# Side-chain replacements in a nanobody against a DUF7736 domain-containing protein

The target, a DUF7736 domain-containing protein from Candidatus Harrisonbacteria: MEKKKFHCGDILSIITGRLLSPRRMHGVMDLLHFMTGDNGYGRDIPGASEICANHLLRQFPQLSSYEIEIALLELNKTLMSTPSHSEKKDIVVRWLEKQIKIYGAIFLVSQIPEDEWVEENHKRMIAKKK

The starting nanobody, numbered sequentially along the chain: QVQLQESGGGLVQPGGSLRLSCAASGRISSDYVASWFRQAPGKEREFVATAGGGDGPTFYADSVQGRFTVSRDNAKNTVYLQMNSLKPEDTAVYYCAILNEDPDYILGFYWGQGTQVTVSS

Predicted structure:
């Protein structure tokens, strides 16, 4: 079983749908690539993020807490009411620092087994056809 | 919101070339990640190539390595797939997919509608 360290912001980016990674897109794509295998960039990008988010919440159920949902709602309100891009960046950084204090900065992430990836992606494709 | 428009598909003889385009419109960051996929009749969709965001790396499926080149024009928010030395097994609908961030830090995954490439003698 292969595992790799990722920053809290990498994981929260996939779980919340906000770009919170200190490495930005590189961090998000690194996590998706690792979890889905070497060519994760090419595995149906929308499906990869959805499947990875669900798997991350199974690995780290503390990240599905009511507290993080409330914190995300407050982040969204603050970002929408802030016109300056530089202020938005500071808001996101400070928000992430608060989450790190609660949940930790570094997470040891497991890959999705190949057979599970194939099965979950197939289920998603069938569901979208309805 | 983001919309994707693929173009450049068509009928070509083996050994020929085509250049596919994927033009992204809407609230697009310069940092977006773009990928090309293809699906042949009766087969599952498969990865072709990825153009990484910013200075991120490119990746190619083994079956197209050395024949296909992905590139981007950030001024036009457009990604290209240059396909050379085309073979009948390259016949498929080609799709582009994008991972983007809007100015409110929202990640979005978007999928094009596809463009047909047919390679036949």
């Amino acid at each position: 079983m292969e595992k790799k360290k990722f920053h809290c912001g990498d994981i929260l980016s996939i779980i919340t749908g906000r770009l919170l990674s200190p490495r930005r897109m590189h961090g998000v794509m690194d996590l998706l690539h690792f979890m889905t295998g070497d060519n994760g960039y090419g595995r149906d990008i929308p499906g990869a993020s959805e499947i990875c988010a669900n798997h991350l919440l199974r690995q780290f159920p503390q990240l599905s807490s009511y507290e993080i949902e409330i914190a995300l709602l407050e982040l969204n309100k603050t970002l929408m009411s802030t016109p300056s891009h530089s202020e938005k960046k500071d808001i996101v950084v400070r928000w992430l620092e608060k989450q790190i204090k609660i949940y930790g900065a570094i997470f040891l992430v497991s890959q999705i087994p190949e057979d599970e990836w194939v099965e979950e992606n197939h289920k998603r494709m069938i569901a979208k056809k309805k | 919101q983001v919309q994707l428009q693929e173009s450049g598909g068509g009928l070509v003889q083996p050994g020929g070339s085509l250049r596919l385009s994927c033009a992204a419109s809407g609230r697009i960051s310069s940092d977006y990640v773009a990928s090309w996929f293809r699906q042949a009749p009766g087969k599952e969709r498969e990865f072709v190539a990825t153009a990484g965001g910013g200075d991120g790396p490119t990746f190619y499926a083994d079956s197209v390595q050395g024949r296909f080149t992905v590139s981007r024009d950030n001024a036009k928010n457009t990604v290209y797939l240059q396909m050379n030395s085309l073979k009948p097994e390259d016949t498929a609908v080609y799709y582009c997919a994008i991972l983007n961030e809007d100015p409110d830090y929202i990640l979005g995954f978007y999928w094009g509608q596809g463009t047909q490439v047919t390679v036949s003698s």

All structures and binding effects here were predicted by computation, not measured in an experiment.

## L99V

The first mutant carried L99V in CDR3, and the predicted outcome was a steep decline in binding. In the starting design, L99 lay against the target's M25 and M29. With valine, no reliable complex could be modelled. Valine is also hydrophobic, but it is shorter and branches next to the backbone, so it may have been unable to reach the methionines.

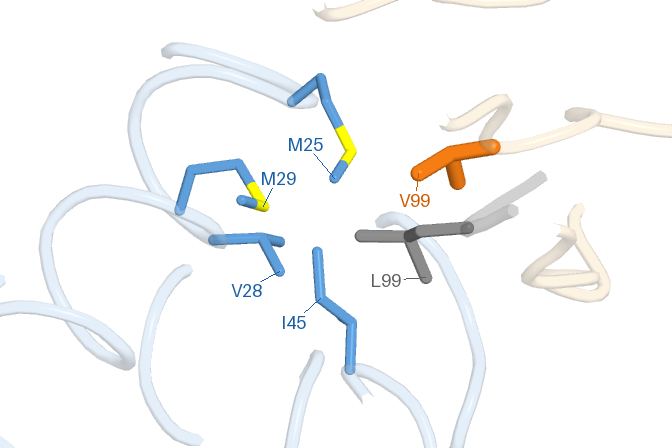
L99V beside target M25, V28, M29 and I45, with the old side chain in gray, the new one in orange and target residues in blue. Only one of the repeated predictions is pictured each time, with dashes for its possible hydrogen bonds; a bond that most other predictions lack is treated as absent in the text.

## N100E

Versus the running best, still the starting design, N100E was predicted to bind far worse. Asparagine and glutamate both only grazed target M25. Elsewhere, binder Y105 picked up target K89, while binder L107 lost its packing against target R18. These changes hardly explain so large a drop, although the longer, charged side chain may have disturbed CDR3.

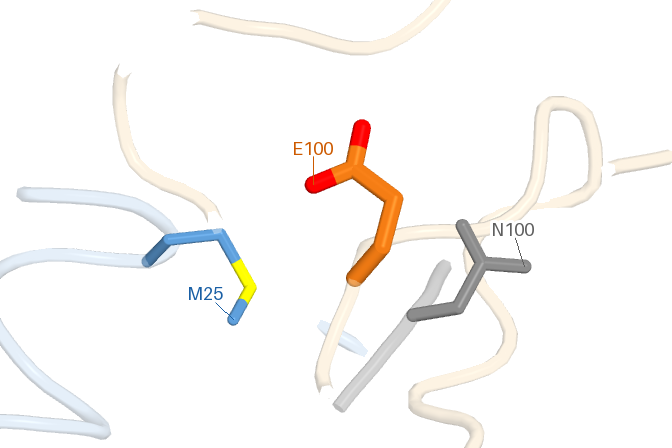
N100E near target M25.

## P103H

For mutant P103H, predicted binding was diminished. This CDR3 proline had skimmed target H85 and K88, and histidine kept only a faint contact with K88. With so little contact at stake, proline's value may have lain in restricting the loop's backbone.

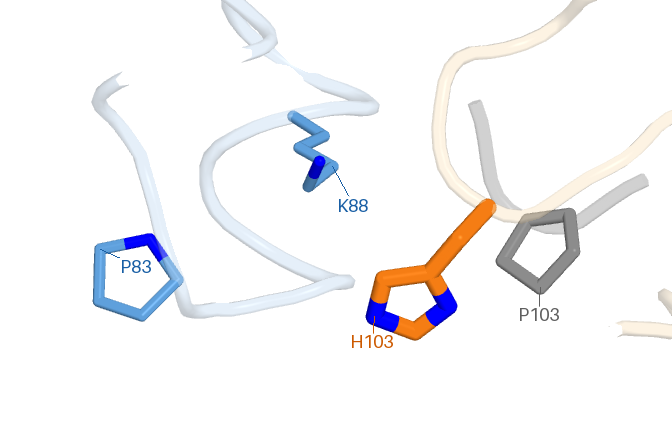
P103H with target P83 and K88.

## D31Y

When D31Y was introduced into the running best, predicted binding was severely weakened. D31, in CDR1, had formed a salt bridge with target R24 and rested against M25. The tyrosine mutant gave no dependable binding pose. A bulky, neutral ring cannot supply the charge that pairs with arginine, which was a likely cause.

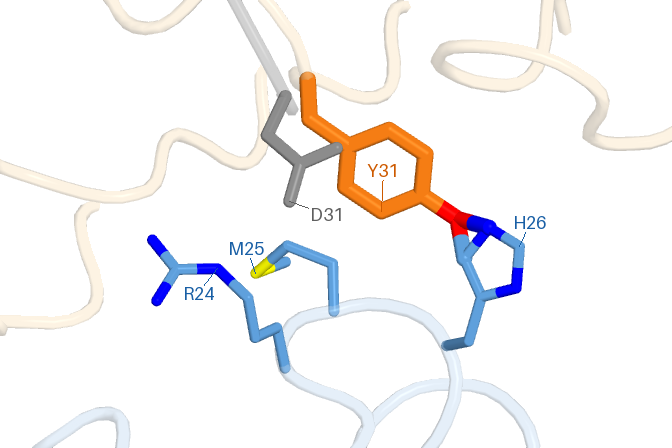
D31Y beside target R24, M25 and H26.

## F109M

Benchmarked against the running best, F109M came out far lower for predicted binding. The phenylalanine, late in CDR3, had covered target I45, P46 and S49. With methionine, the binder could not be placed with confidence. This helical patch seemed to need a broad, rigid ring more than a flexible hydrophobic chain.

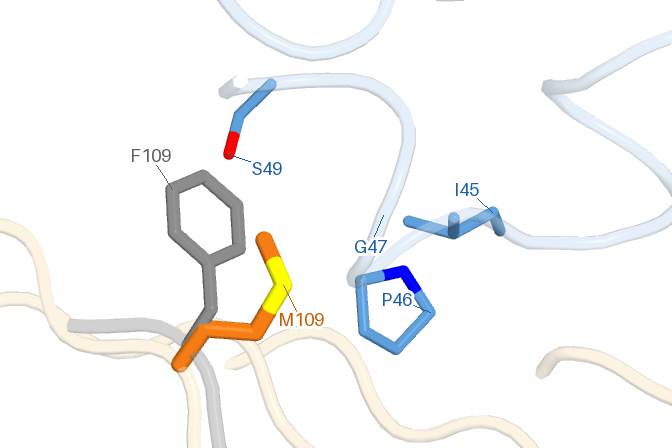
F109M with target I45, P46, G47 and S49.

## G52Y

The next replacement was G52Y in CDR2, and the predicted outcome was an improvement. Glycine had made no lasting contact with the target, whereas tyrosine settled against target H26. Binder F109 also gained a contact with target L32. The ring probably filled unused space beside the helix bearing H26. This mutant became the running best.

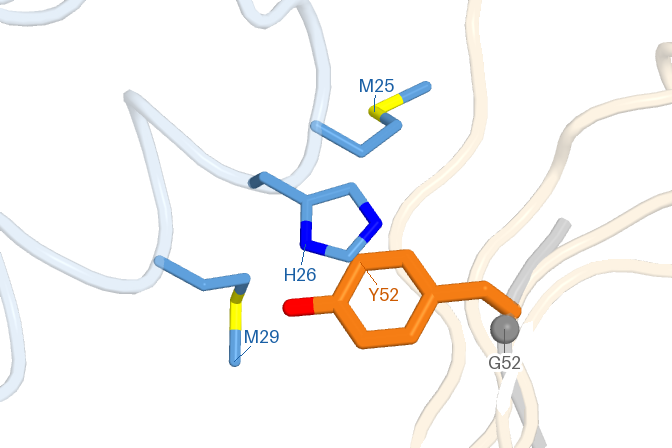
G52Y near target M25, H26 and M29, with the old binder superimposed on the new pose.

## N100Q

Versus the running best, N100Q was predicted to bind much worse. Glutamine brushed target M25 just as asparagine had, so the contacts offered no explanation. Since this neutral replacement also fared badly, charge alone was unlikely to account for the N100E result. Both side chains are longer than asparagine, which may have suited the loop better.

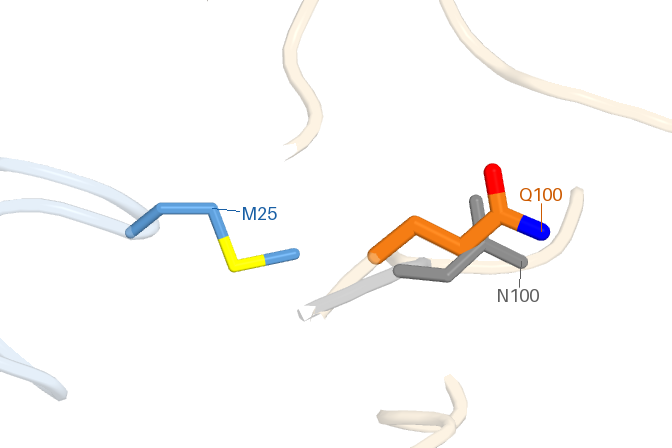
N100Q near target M25.

## Y105Q

For mutant Y105Q, predicted binding was greatly diminished. In CDR3, Y105 had hydrogen-bonded backbone to backbone with target L19, while its ring lay against target L79, K88 and V92. Glutamine kept the backbone bond but lost the packing, and binder L107 lost touch with target S13. The backbone bond was apparently not enough without a ring to cover that largely nonpolar surface.

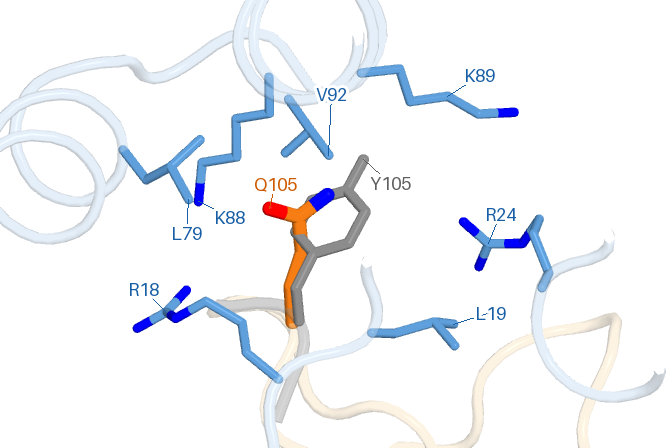
Y105Q with target residues including L19, L79, K88 and V92.

## P57R/F109W

When P57R and F109W were introduced together, predicted binding was improved. In CDR2, arginine lay against target H26 as proline had. At 109, tryptophan kept target P46 and exchanged L32, I45 and S49 for M29.

Nearby, binder D55 gained a hydrogen bond to target H26, and framework residues F37 and F47 gained contact with target P46 and G42, respectively. Binder L107 lost target S13. The result fitted a preference for aromatics at 109, but neither replacement was tested alone, so neither could take the credit. Both were carried forward.

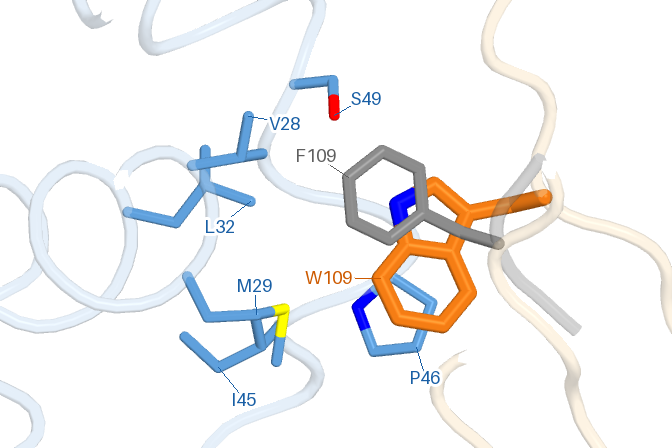
F109W, from the P57R/F109W mutant, with target residues including M29, L32, I45 and P46.

## D31N/Y52A

Benchmarked against the running best, D31N/Y52A placed far lower for predicted binding. N31 lost the salt bridge to target R24 and only grazed M25. Y52 had by now spread across target M25, H26 and M29, and alanine held none of them. The hydrogen bond from binder D55 to H26 also disappeared, amid other contact changes. Losing the charge or the ring could each have been costly, and this pair did not separate them.

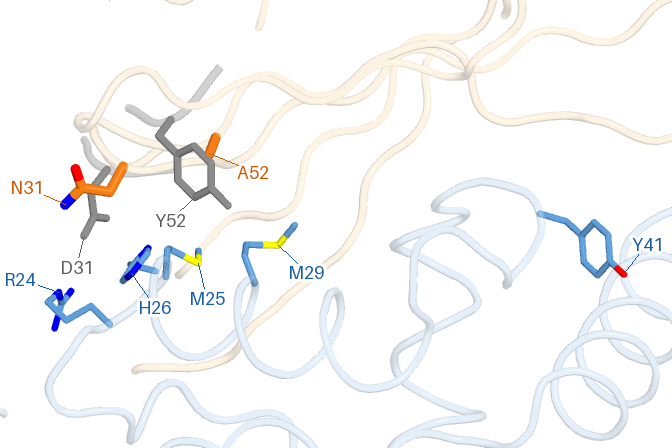
D31N/Y52A with target R24, M25, H26, M29 and Y41.

## V33T/L107Q

The binder next received V33T/L107Q, and the predicted outcome was a large decline. V33, in CDR1, had sat against target M25 and M29, but threonine scarcely reached M25. L107, in CDR3, had nestled among target G17, R18, L19 and M25, with a backbone-to-backbone hydrogen bond to G17. Glutamine lost all of this and just brushed target I45 as the binder shifted position. Both replacements put polar groups where hydrophobic ones had met M25, and either may have caused the shift.

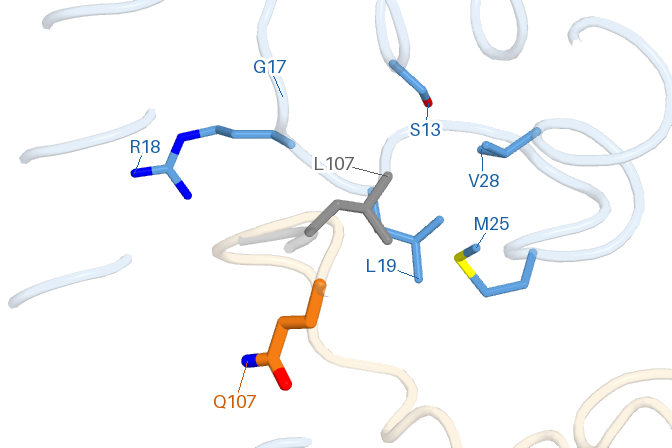
L107Q, from the V33T/L107Q mutant, with target residues including G17, R18, L19 and M25.

## L107A

Versus the running best, L107A was predicted to bind far worse. No trustworthy pose emerged once leucine's bulk was removed from the site formed by target G17, R18, L19 and M25. Alanine could in principle make the same backbone bond to G17, so the leucine side chain itself appeared to anchor the loop.

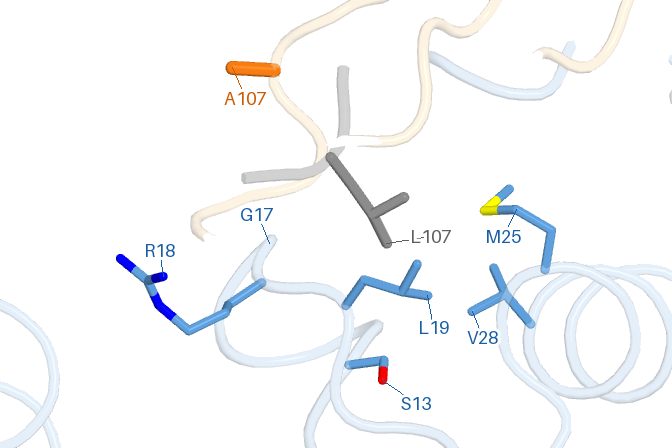
L107A with target S13, G17, R18, L19, M25 and V28.

## L99P

For mutant L99P, predicted binding was sharply diminished. Proline still touched target M25, as leucine had, but the binder moved. Its V33 slid from target M25 to H26, and its F37 and F47 lost target P46 and Y41. Proline constrains the backbone and lacks an amide hydrogen, so it may have distorted the base of CDR3.

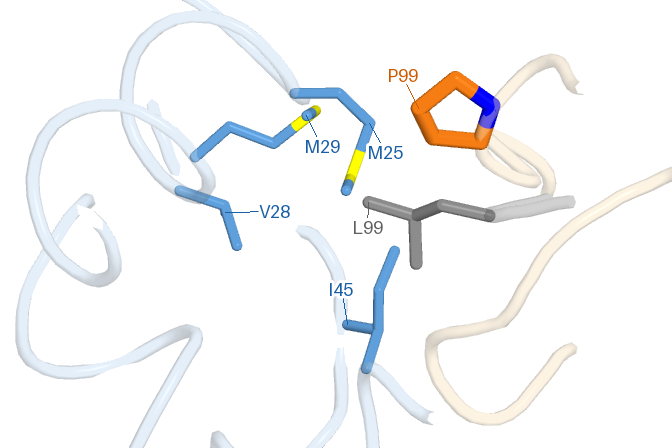
L99P beside target M25, V28, M29 and I45.

## D31W

When D31W was introduced into the running best, predicted binding was much weakened. Tryptophan gave up the salt bridge to target R24 and made only glancing contact with R24 and M25. A new hydrogen bond from binder R57 to target H26 did not compensate. Every replacement tried at 31 had removed the negative charge, which pointed to the salt bridge as the important feature.

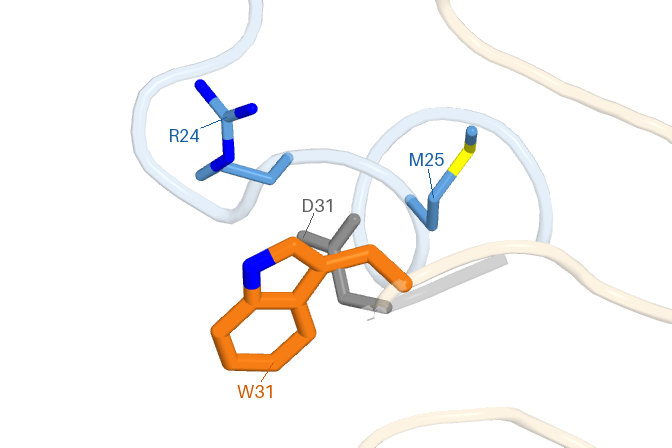
D31W beside target R24 and M25.

## Y52L/N100H

Benchmarked against the running best, Y52L/N100H came out lower for predicted binding. Leucine kept target H26 and M29 but lost M25, while histidine at 100 touched M25 as lightly as asparagine had. Hydrogen bonds from binder D55 to target H26 and from the binder's P103 backbone to target K88 were lost. Leucine may have been an incomplete substitute for the ring, but its effect could not be separated from that of N100H.

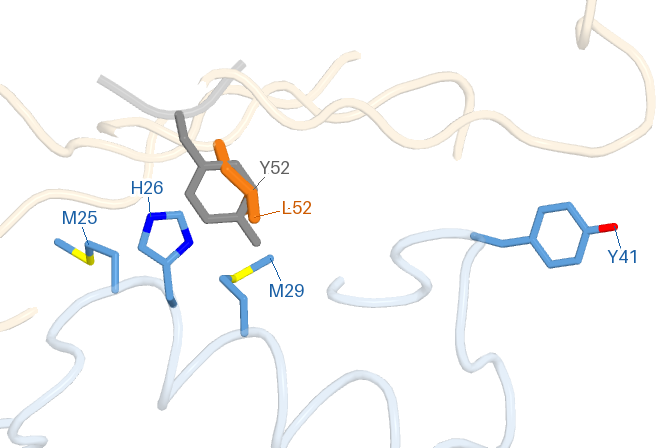
Y52L, from the Y52L/N100H mutant, with target M25, H26, M29 and Y41.

## I106D

The next replacement was I106D in CDR3, and the predicted outcome was a major decline. Isoleucine had leaned against target R18, and aspartate formed a salt bridge with it instead. Elsewhere, binder Y105 gained packing against target L19, and binder F47 lost target Y41. Arginine has a nonpolar stem as well as a charged tip, and covering it may have been worth more than an ion pair that must compete with water.

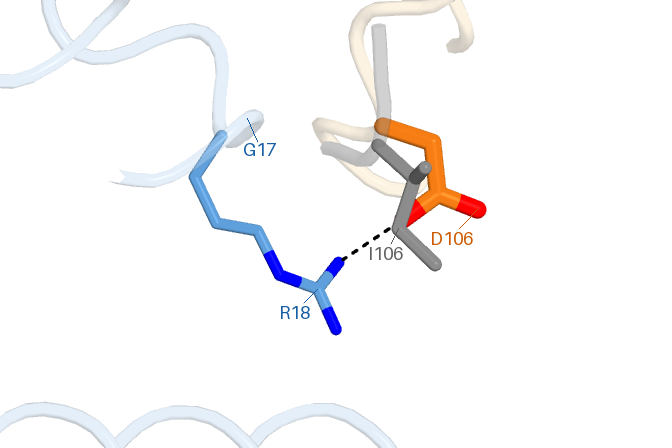
I106D with target G17 and R18.

## D104N

Versus the running best, D104N was predicted to bind better. In CDR3, D104 had made a salt bridge with target K88 and a backbone hydrogen bond to target R18. Asparagine traded these for a hydrogen bond to K88. The contacts did not explain the gain, though a neutral amide may have cost less to remove from water while still engaging the lysine. D104N joined the running best.

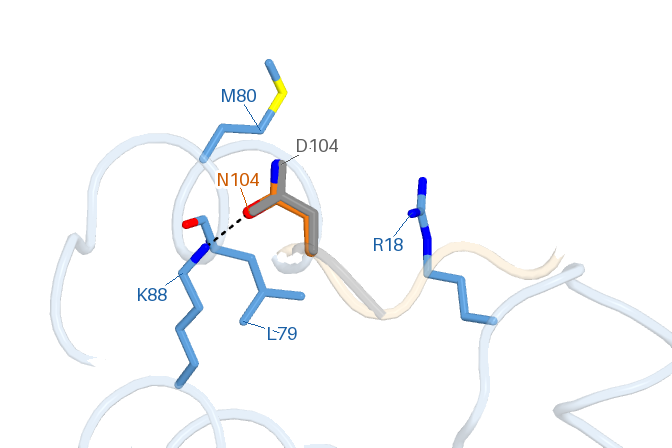
D104N with target R18, L79, M80 and K88.

## G53P/L99F

For mutant G53P/L99F, predicted binding was strongly diminished. Proline added a contact with target H26 where the CDR2 glycine had made no steady one, and phenylalanine met target M25 as leucine had. However, binder Y52 lost M25, binder D55 lost its hydrogen bond to H26, and binder R57 lost its packing there. A stiffened CDR2, an oversized residue at 99, or both could have been responsible.

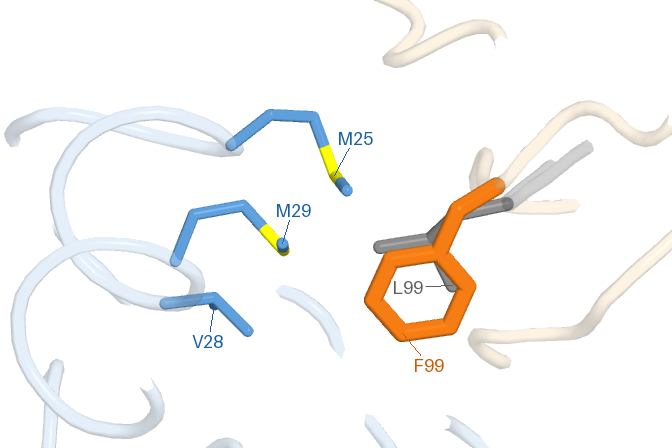
L99F, from the G53P/L99F mutant, with target M25, V28 and M29.

## The resulting design

The best design overall carried G52Y/P57R/D104N/F109W. It had a confidently modelled interface and was predicted to bind far better than the starting nanobody.

Its sequence: QVQLQESGGGLVQPGGSLRLSCAASGRISSDYVASWFRQAPGKEREFVATAYGGDGRTFYADSVQGRFTVSRDNAKNTVYLQMNSLKPEDTAVYYCAILNEDPNYILGWYWGQGTQVTVSS

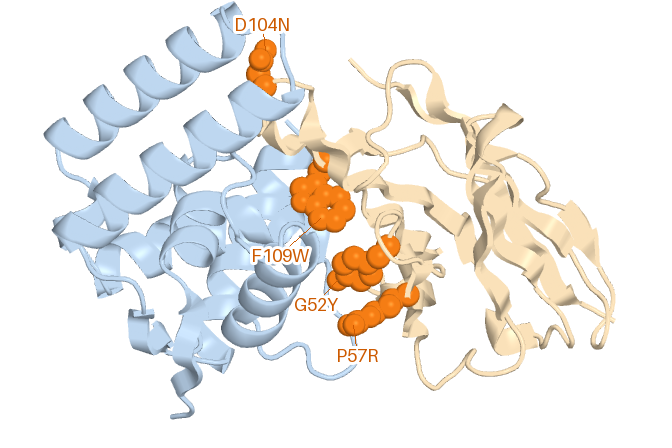
The whole final complex, with the target in pale blue, the binder in pale orange and side chains that differ from the start as orange spheres.

## What this target wants from a binder

The predictions favored hydrophobic cover over the target's M25 and M29, supplied by binder V33, Y52, L99 and W109. Leucine was the best residue tried at 99, and tyrosine the best at 52, where it joined binder D55 and R57 around target H26. Position 109 did best with an aromatic ring against target P46. Framework residues also contacted P46 and Y41, but were never varied.

In CDR3, the predictions favored L107 and Y105, which combined backbone bonds to target G17 and L19 with substantial side-chain packing. The preference for charge depended on the site. Target R24 was best served by keeping binder D31, alongside the untested salt bridge from E101. In contrast, target R18 was better matched by hydrophobic I106, and target K88 by neutral N104.

The predictions argued against shrinking the hydrophobic anchors or making them polar, removing the acid at 31, putting proline at 99, or assuming that a new salt bridge would help. They also favored leaving N100 and P103 alone: both made little side-chain contact with the target, yet every mutant that changed either was predicted to bind worse.